Student: The target is a DUF982 domain-containing protein from Rhizobium: MSLRDCGQGVDVMQHSHGVWSSWVTVVFEHDNVRTLASPREALDVLQGEWPRPGGPRHRNAVNACRGALDKTTPLAIARASFLSACGEAGMACAVTAACPPHPVSITIP

The starting binder is a nanobody: EVQLVESGGGLVQAGGSLRLSCVASGIDSSLQNVAWYRQPPGNERDWVATIDDDRTIYADSVKGRFTVSRDNAKNTLYLQMNSLEPEDTATYYCWDLDNDIWGQGTLVTVSS

This is the structural model for those sequences.
Amino acid sequence: MSLRDCGQGVDVMQHSHGVWSSWVTVVFEHDNVRTLASPREALDVLQGEWPRPGGPRHRNAVNACRGALDKTTPLAIARASFLSACGEAGMACAVTAACPPHPVSITIP
Amino acid sequence: EVQLVESGGGLVQAGGSLRLSCVASGIDSSLQNVAWYRQPPGNERDWVATIDDDRTIYADSVKGRFTVSRDNAKNTLYLQMNSLEPEDTATYYCWDLDNDIWGQGTLVTVSS
Repeated sequence: MSLRDCGQGVDVMQHSHGVWSSWVTVVFEHDNVRTLASPREALDVLQGEWPRPGGPRHRNAVNACRGALDKTTPLAIARASFLSACGEAGMACAVTAACPPHPVSITIP
Repeated sequence: EVQLVESGGGLVQAGGSLRLSCVASGIDSSLQNVAWYRQPPGNERDWVATIDDDRTIYADSVKGRFTVSRDNAKNTLYLQMNSLEPEDTATYYCWDLDNDIWGQGTLVTVSS
């Protein structure tokens, strides 16, 4: 069931089309680690629990993620803008595989 | 240290043209994945165009009027802006996505 967990773990975002081909893993305060697959998820954290809101990279990321949802900004630009906002906020972040490694039970070749 | 410097901005009348330059300097600098952005007065930065490898993508508001090109020998990216409109008035920035470095921007003012 490993591919089911990986693929189905993002199924709510597949309705909105606009899922990144490579995801972003972010470390929040108290070592709270989250993996985000889309501009919608990124926008939710940018506008909700962001540690240092209002900086220029934060505002740029909000605008880019909104643009990606409106299909006026490329998905890759939204991802890069989010990573830049993480750096501005002092958060550790990295691009990770869309299907995080689960070495057991890969059913698709 | 990688640095980006934009230049070529200025005052131009509507219908005119300008060519902006983004010069990268520093060891291992590269303009492989770069975006042009603009920030109109009092507004947020908006995406304008991206060059990724040799593929270029433009925002709908500039498509057909703006063209990105690259001169690898000079480590310079260009933004050719034609048929300028007052709505194009903004500070223009280049952004190196690989290094996450922005230039300081160059102001373009388009008057009626």

Where do they meet?

Tutor: On a mostly helical patch of the target, including Ile77, Ala80, Ser81 and Ser84, with Pro74 in an adjoining loop and Arg57 and Arg59 nearby. The binder's Tyr37, Trp47, Thr50 and Leu97 gather around Ile77, while its Glu44 and Asp100 pair with Arg59 and Arg57, respectively. Numbering is sequential along each chain, without an antibody scheme. All structures and binding effects here are predictions, not experimental findings.

Student: What happens with A35Y, T50Y and W95S?

Tutor: This mutant is predicted to destabilize the complex severely. Originally, the binder's Ala35 in CDR1 grazes the target's Ile77, Thr50 in CDR2 rests against it, and Trp95 in CDR3 covers Ala80 and Ser81. The mutant cannot be placed reliably. Added bulk or the missing tryptophan ring could be responsible.

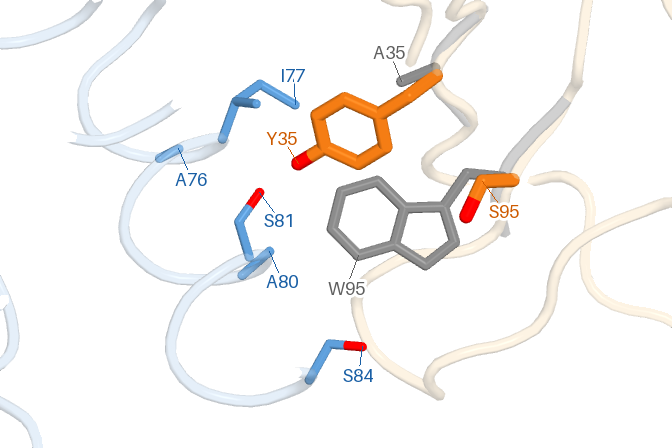
A35Y and W95S on the earlier pose near target Ile77, Ala80 and Ser81, with old side chains gray, new ones orange and target residues blue. Each close-up shows one of several predicted models, with close polar atoms joined by dashes; the text counts only contacts that most of the models share.

Student: And L97N alone, in CDR3?

Tutor: It is computed to be highly unfavorable. The binder's Leu97 lies against the target's Ile77 and Ala80, and with asparagine no dependable binding arrangement emerges. The two side chains are similar in size, so the likely problem is putting a polar amide against nonpolar surface.

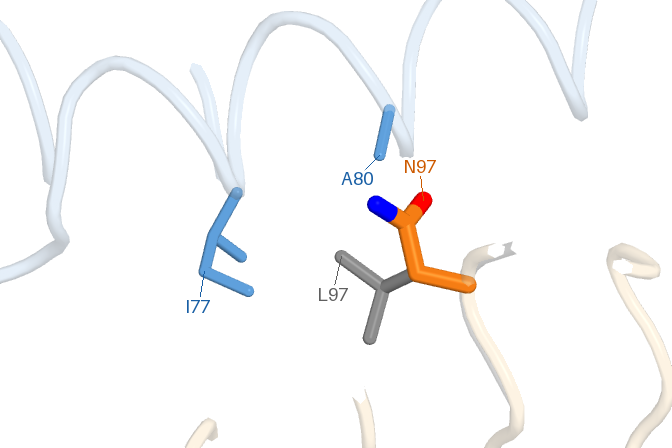
L97N overlaid on the earlier pose, beside target Ile77 and Ala80.

Student: What about T50Y, W95R and L97P?

Tutor: Together they are predicted to destabilize the complex greatly. All three binder positions originally touch the target's helix around Ile77 and Ala80, and the mutant's placement is uncertain. Arginine brings charge to a largely nonpolar contact and proline constrains CDR3, though neither effect is isolated.

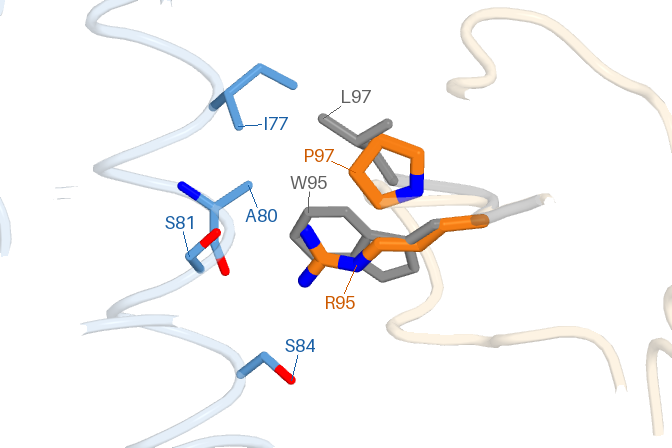
W95R and L97P on the earlier pose, near target Ile77, Ala80 and Ser81.

Student: Suppose the changes are all hydrophobic: A35V, T50V and L97F.

Tutor: The combination is computed to be unfavorable. The binder's Val35 meets the target's Ile77 more fully than alanine does, and Val50 keeps threonine's contact there. However, Phe97 touches only Ala80, and the binder's Trp47 also loses Ile77. I infer that shape matters as well as hydrophobicity.

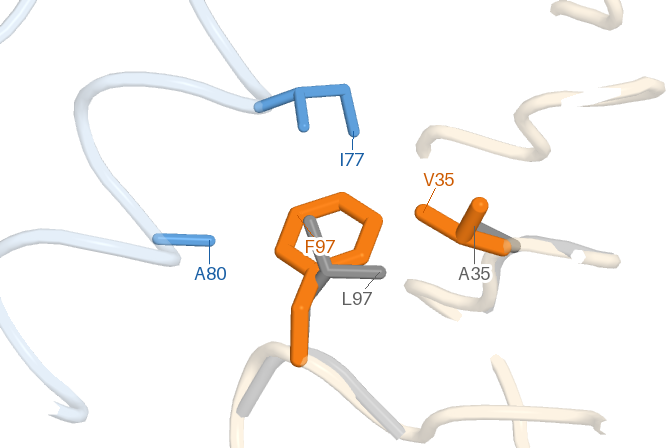
L97F and A35V near target Ile77 and Ala80, with the old binder laid onto the new pose.

Student: How do N33D in CDR1 and D98N in CDR3 fare?

Tutor: They are predicted to stabilize the complex, making this the best design so far. Neither position touches the target consistently, before or after, so contacts do not explain the gain. Moving a negative charge between loops might alter their conformations.

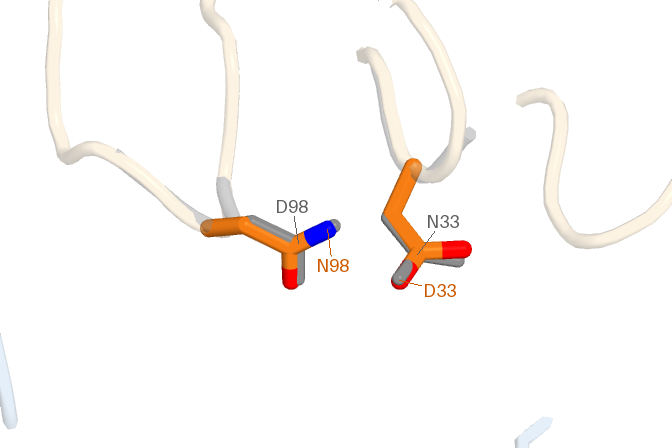
N33D and D98N, with the old binder laid onto the new pose and no target residue close enough to draw.

Student: On that background, what does I57Q do?

Tutor: The change is computed to be favorable and is carried forward. In the binder's CDR2, Gln57 leans against the target's Pro74 just as isoleucine does, and the binder's Asp52 gains a contact with Ala76. Glutamine may suit a partly exposed position, offering its carbon chain to the proline and its amide to water.

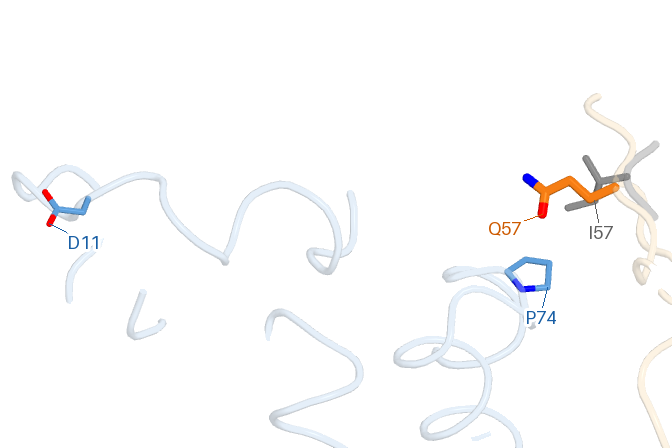
I57Q with target Pro74 and Asp11.

Student: What about D28G, Q32D and V34A, all in CDR1?

Tutor: This mutant is predicted to destabilize the complex. None of these positions has a lasting target contact in either form. Elsewhere, the binder's Glu44 lies more closely against the target's Arg59, while Asp52 loses Ala76. The cause is unclear, though glycine and alanine might loosen the loop.

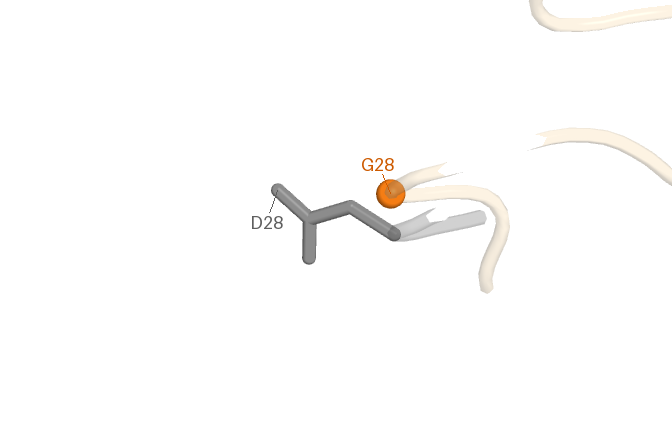
D28G, with no target residue near enough to show.

Student: And Q57F with N98D?

Tutor: That pair is computed to be strongly unfavorable. The binder's Gln57 touches the target's Pro74 and Asn98 has no regular partner, but the mutant has no trustworthy pose. Phenylalanine may fit poorly, and N98D reverses part of an earlier gain, so either could contribute.

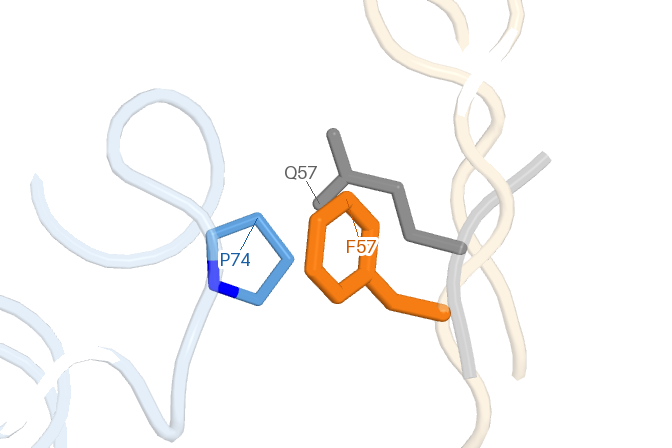
Q57F beside target Pro74.

Student: What comes of D52Y, L97M and D100F?

Tutor: They are predicted to destabilize the complex sharply. In the best design so far, the binder's Asp52 touches the target's Ala76, Leu97 covers Ile77 and Ala80, and Asp100 forms a salt bridge with Arg57 and a hydrogen bond with Ser84. The new contacts are uncertain, but phenylalanine's side chain can supply neither polar interaction.

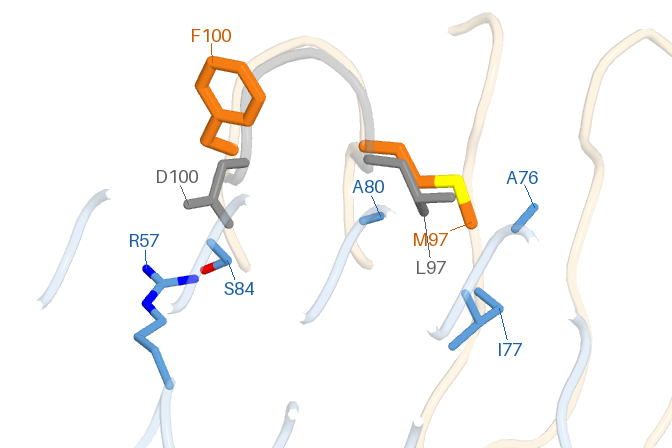
D100F and L97M on the earlier pose, near target Arg57, Ile77, Ala80 and Ser84.

Student: How about L97S by itself?

Tutor: The change is computed to be very unfavorable. The binder's Ser97 loses the target's Ile77 and only brushes Ala80, while Asp52 slips off Ala76. Serine is probably too short and polar to cover this patch. As with asparagine, replacing this one leucine is enough for a large predicted loss.

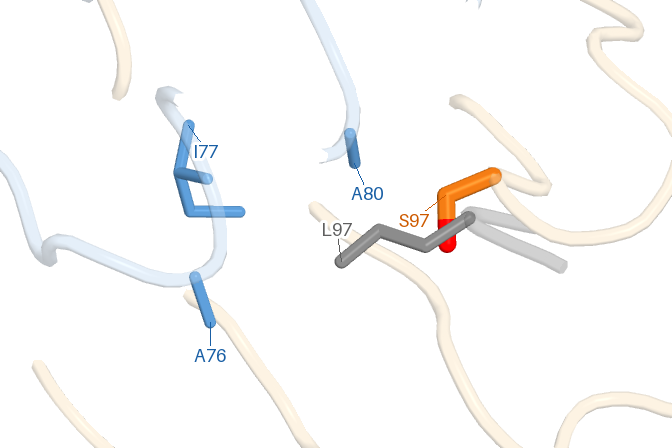
L97S facing target Ala76, Ile77 and Ala80.

Student: What do T50V, D52L and W95F give?

Tutor: A mutant predicted to destabilize the complex substantially. Beforehand, the binder's Thr50 touches the target's Ile77, Asp52 touches Ala76, and Trp95 spans Ile77, Ala80 and Ser81. Afterward, the pose is unresolved. Phenylalanine may cover too little of the helix, but the CDR2 changes could matter too.

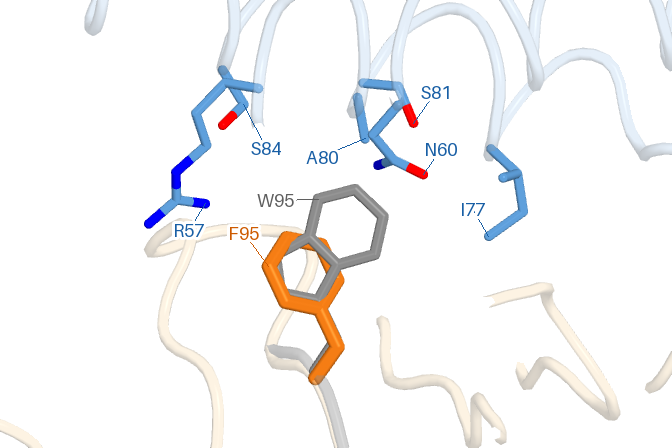
W95F on the earlier pose, with target residues including Ile77, Ala80 and Ser81.

Student: And A35P, L97V and D100E?

Tutor: These are computed to be markedly unfavorable, with no reliable placement. The original binder residues meet the target's Ile77, Ala80, Arg57 and Ser84. Valine shortens the reach at 97, glutamate keeps the charge at 100 but extends it farther, and proline may distort the strand at 35. Their effects cannot be separated.

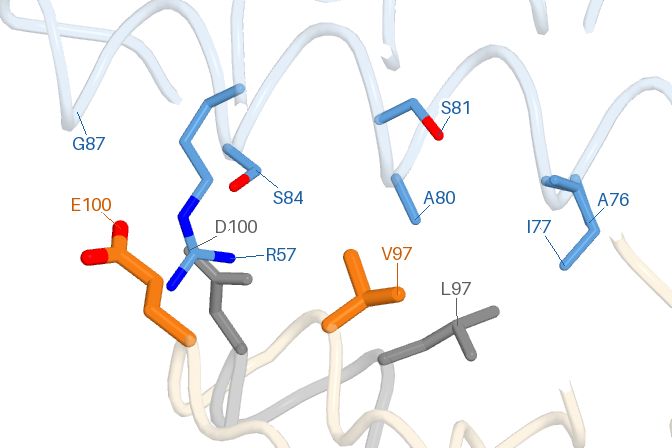
L97V and D100E on the earlier pose, near target Arg57, Ile77, Ala80 and Ser84.

Student: What happens with S29A, T50Y and D53E?

Tutor: This mutant is predicted to stabilize the complex and becomes the best design so far. Where the binder's Thr50 touches only the target's Ile77, Tyr50 spreads across Pro74, Ala76 and Ile77. The binder's Trp47 gains a hydrogen bond to Thr73, although Asp52 loses Ala76. Positions 29 and 53 stay out of regular contact.

The broad ring is a plausible source of the gain, though it is not tested alone. Both earlier mutants containing T50Y also replace Trp95, which may have masked a benefit.

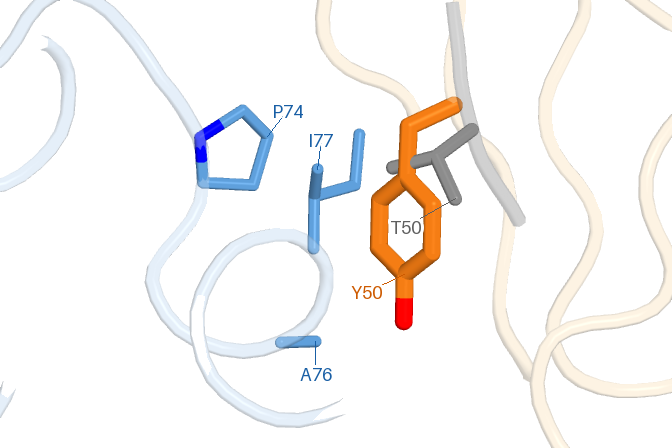
T50Y against target Pro74, Ala76 and Ile77.

Student: From there, what about Y50T, Q57F and N98D?

Tutor: The set is computed to be deeply unfavorable. It replaces both CDR2 residues touching the target's Pro74, and no convincing pose remains. Losing the tyrosine's coverage may hurt, but Q57F with N98D already fares badly without that change.

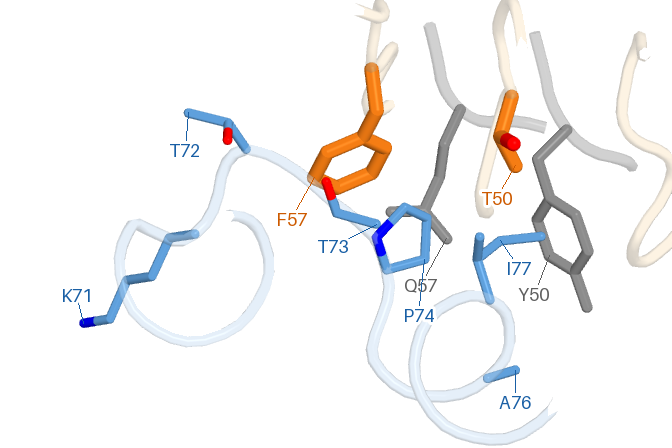
Y50T and Q57F near target Pro74, Ala76 and Ile77.

Student: And Y50F with L97S?

Tutor: They are predicted to destabilize the complex heavily. The binder's Phe50 retains tyrosine's contacts with the target's Pro74, Ala76 and Ile77. Ser97 merely skims Ala80, whereas leucine now reaches Ala76, Ile77 and Ala80. The binder's Trp47 loses its hydrogen bond to Thr73, and Glu44 gains one to Asn63. Given its effect alone, L97S is the likelier cause.

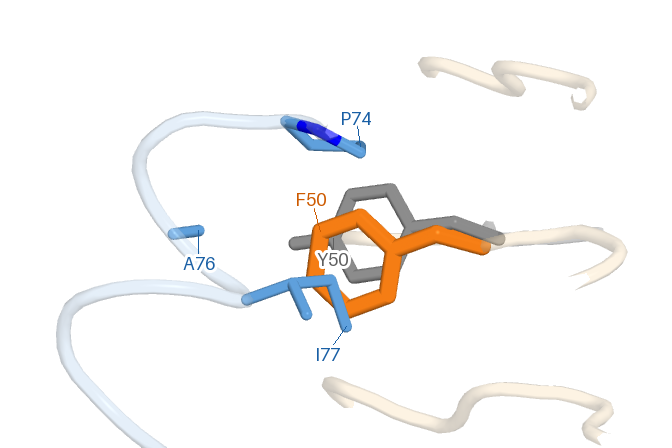
Y50F beside target Pro74, Ala76 and Ile77.

Student: How do Y50Q, L97F and D100V fare?

Tutor: The computed effect is extremely unfavorable, and the binder's position becomes uncertain. Its Tyr50 and Leu97 had shared the target's Ala76 and Ile77, while Asp100 held Arg57 and Ser84. Reshaping the nonpolar contact and removing the salt bridge could both be costly.

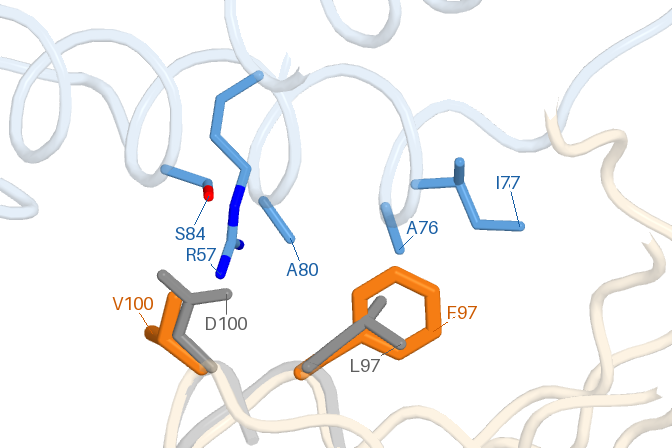
L97F and D100V on the earlier pose, near target Arg57, Ile77, Ala80 and Ser84.

Student: What about Y50N, Q57L and L97Q?

Tutor: This combination is predicted to destabilize the complex drastically. The original binder residues together cover the target's Pro74, Ala76, Ile77 and Ala80, and the replacements yield no credible arrangement. Amides at 50 and 97 probably suit that nonpolar surface poorly, while the role of Leu57 is unknown.

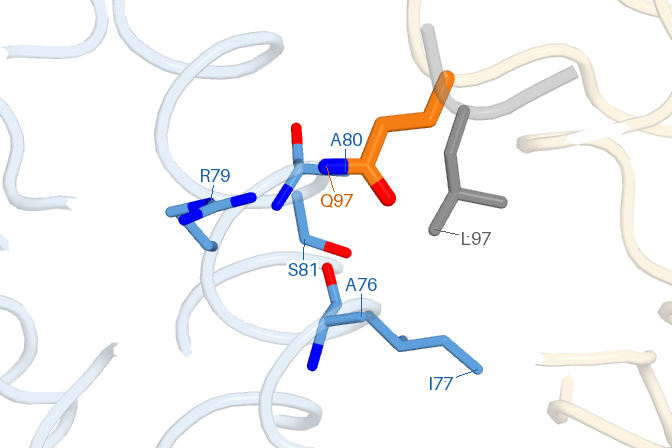
L97Q on the earlier pose, near target Ala76, Ile77 and Ala80.

Student: And T56L with Q57H, in CDR2?

Tutor: The pair is predicted to leave stability about unchanged and is not kept. The binder's His57 preserves glutamine's contact with the target's Pro74, and position 56 has no consistent partner either way. Leu97 loses its contact with Ala76, apparently at little cost.

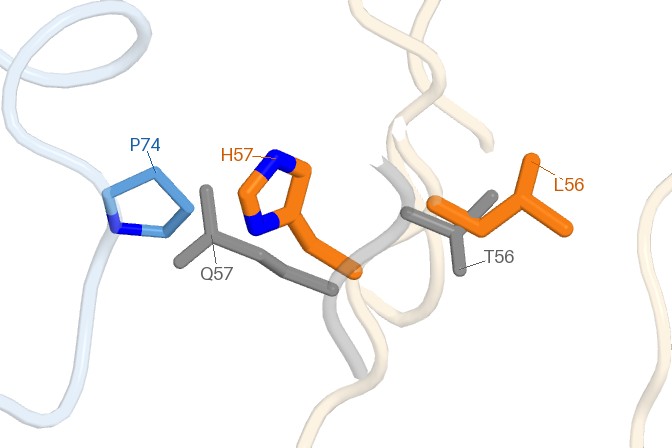
Q57H and T56L near target Pro74.

Student: Which design is best overall?

Tutor: The one carrying S29A, N33D, T50Y, D53E, I57Q and D98N. It is computed to be far more favorable than the start, with a confidently modelled interface.

Its sequence is: EVQLVESGGGLVQAGGSLRLSCVASGIDASLQDVAWYRQPPGNERDWVAYIDEDRTQYADSVKGRFTVSRDNAKNTLYLQMNSLEPEDTATYYCWDLNNDIWGQGTLVTVSS

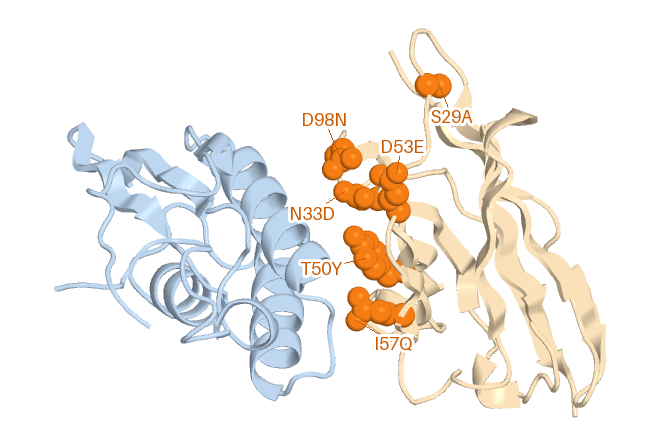
The final complex, with the target pale blue, the binder pale orange and side chains that differ from the start as orange spheres.

Student: So what does this target want from a binder?

Tutor: The predictions favor close nonpolar coverage of the target's Pro74, Ala76, Ile77 and Ala80. Leucine at binder position 97 has the clearest support. Beside it, they favor an aromatic ring at 50, with tyrosine the best supported, Trp47 reaching Thr73, Pro74 and Ile77, and Trp95 over Ala80 and Ser81. At 57, glutamine is preferred to isoleucine, and histidine appears tolerated.

Around that core, the favored design keeps Glu44 paired with the target's Arg59, and Asp100 with Arg57 and Ser84. It also carries Asp33 and Asn98, whose joint benefit contacts do not explain.

The predictions argue most directly against small or polar residues at 97. They also discourage replacing Trp95 or Asp100, or combining Phe57 with Asp98, although that evidence comes only from mutants with several changes.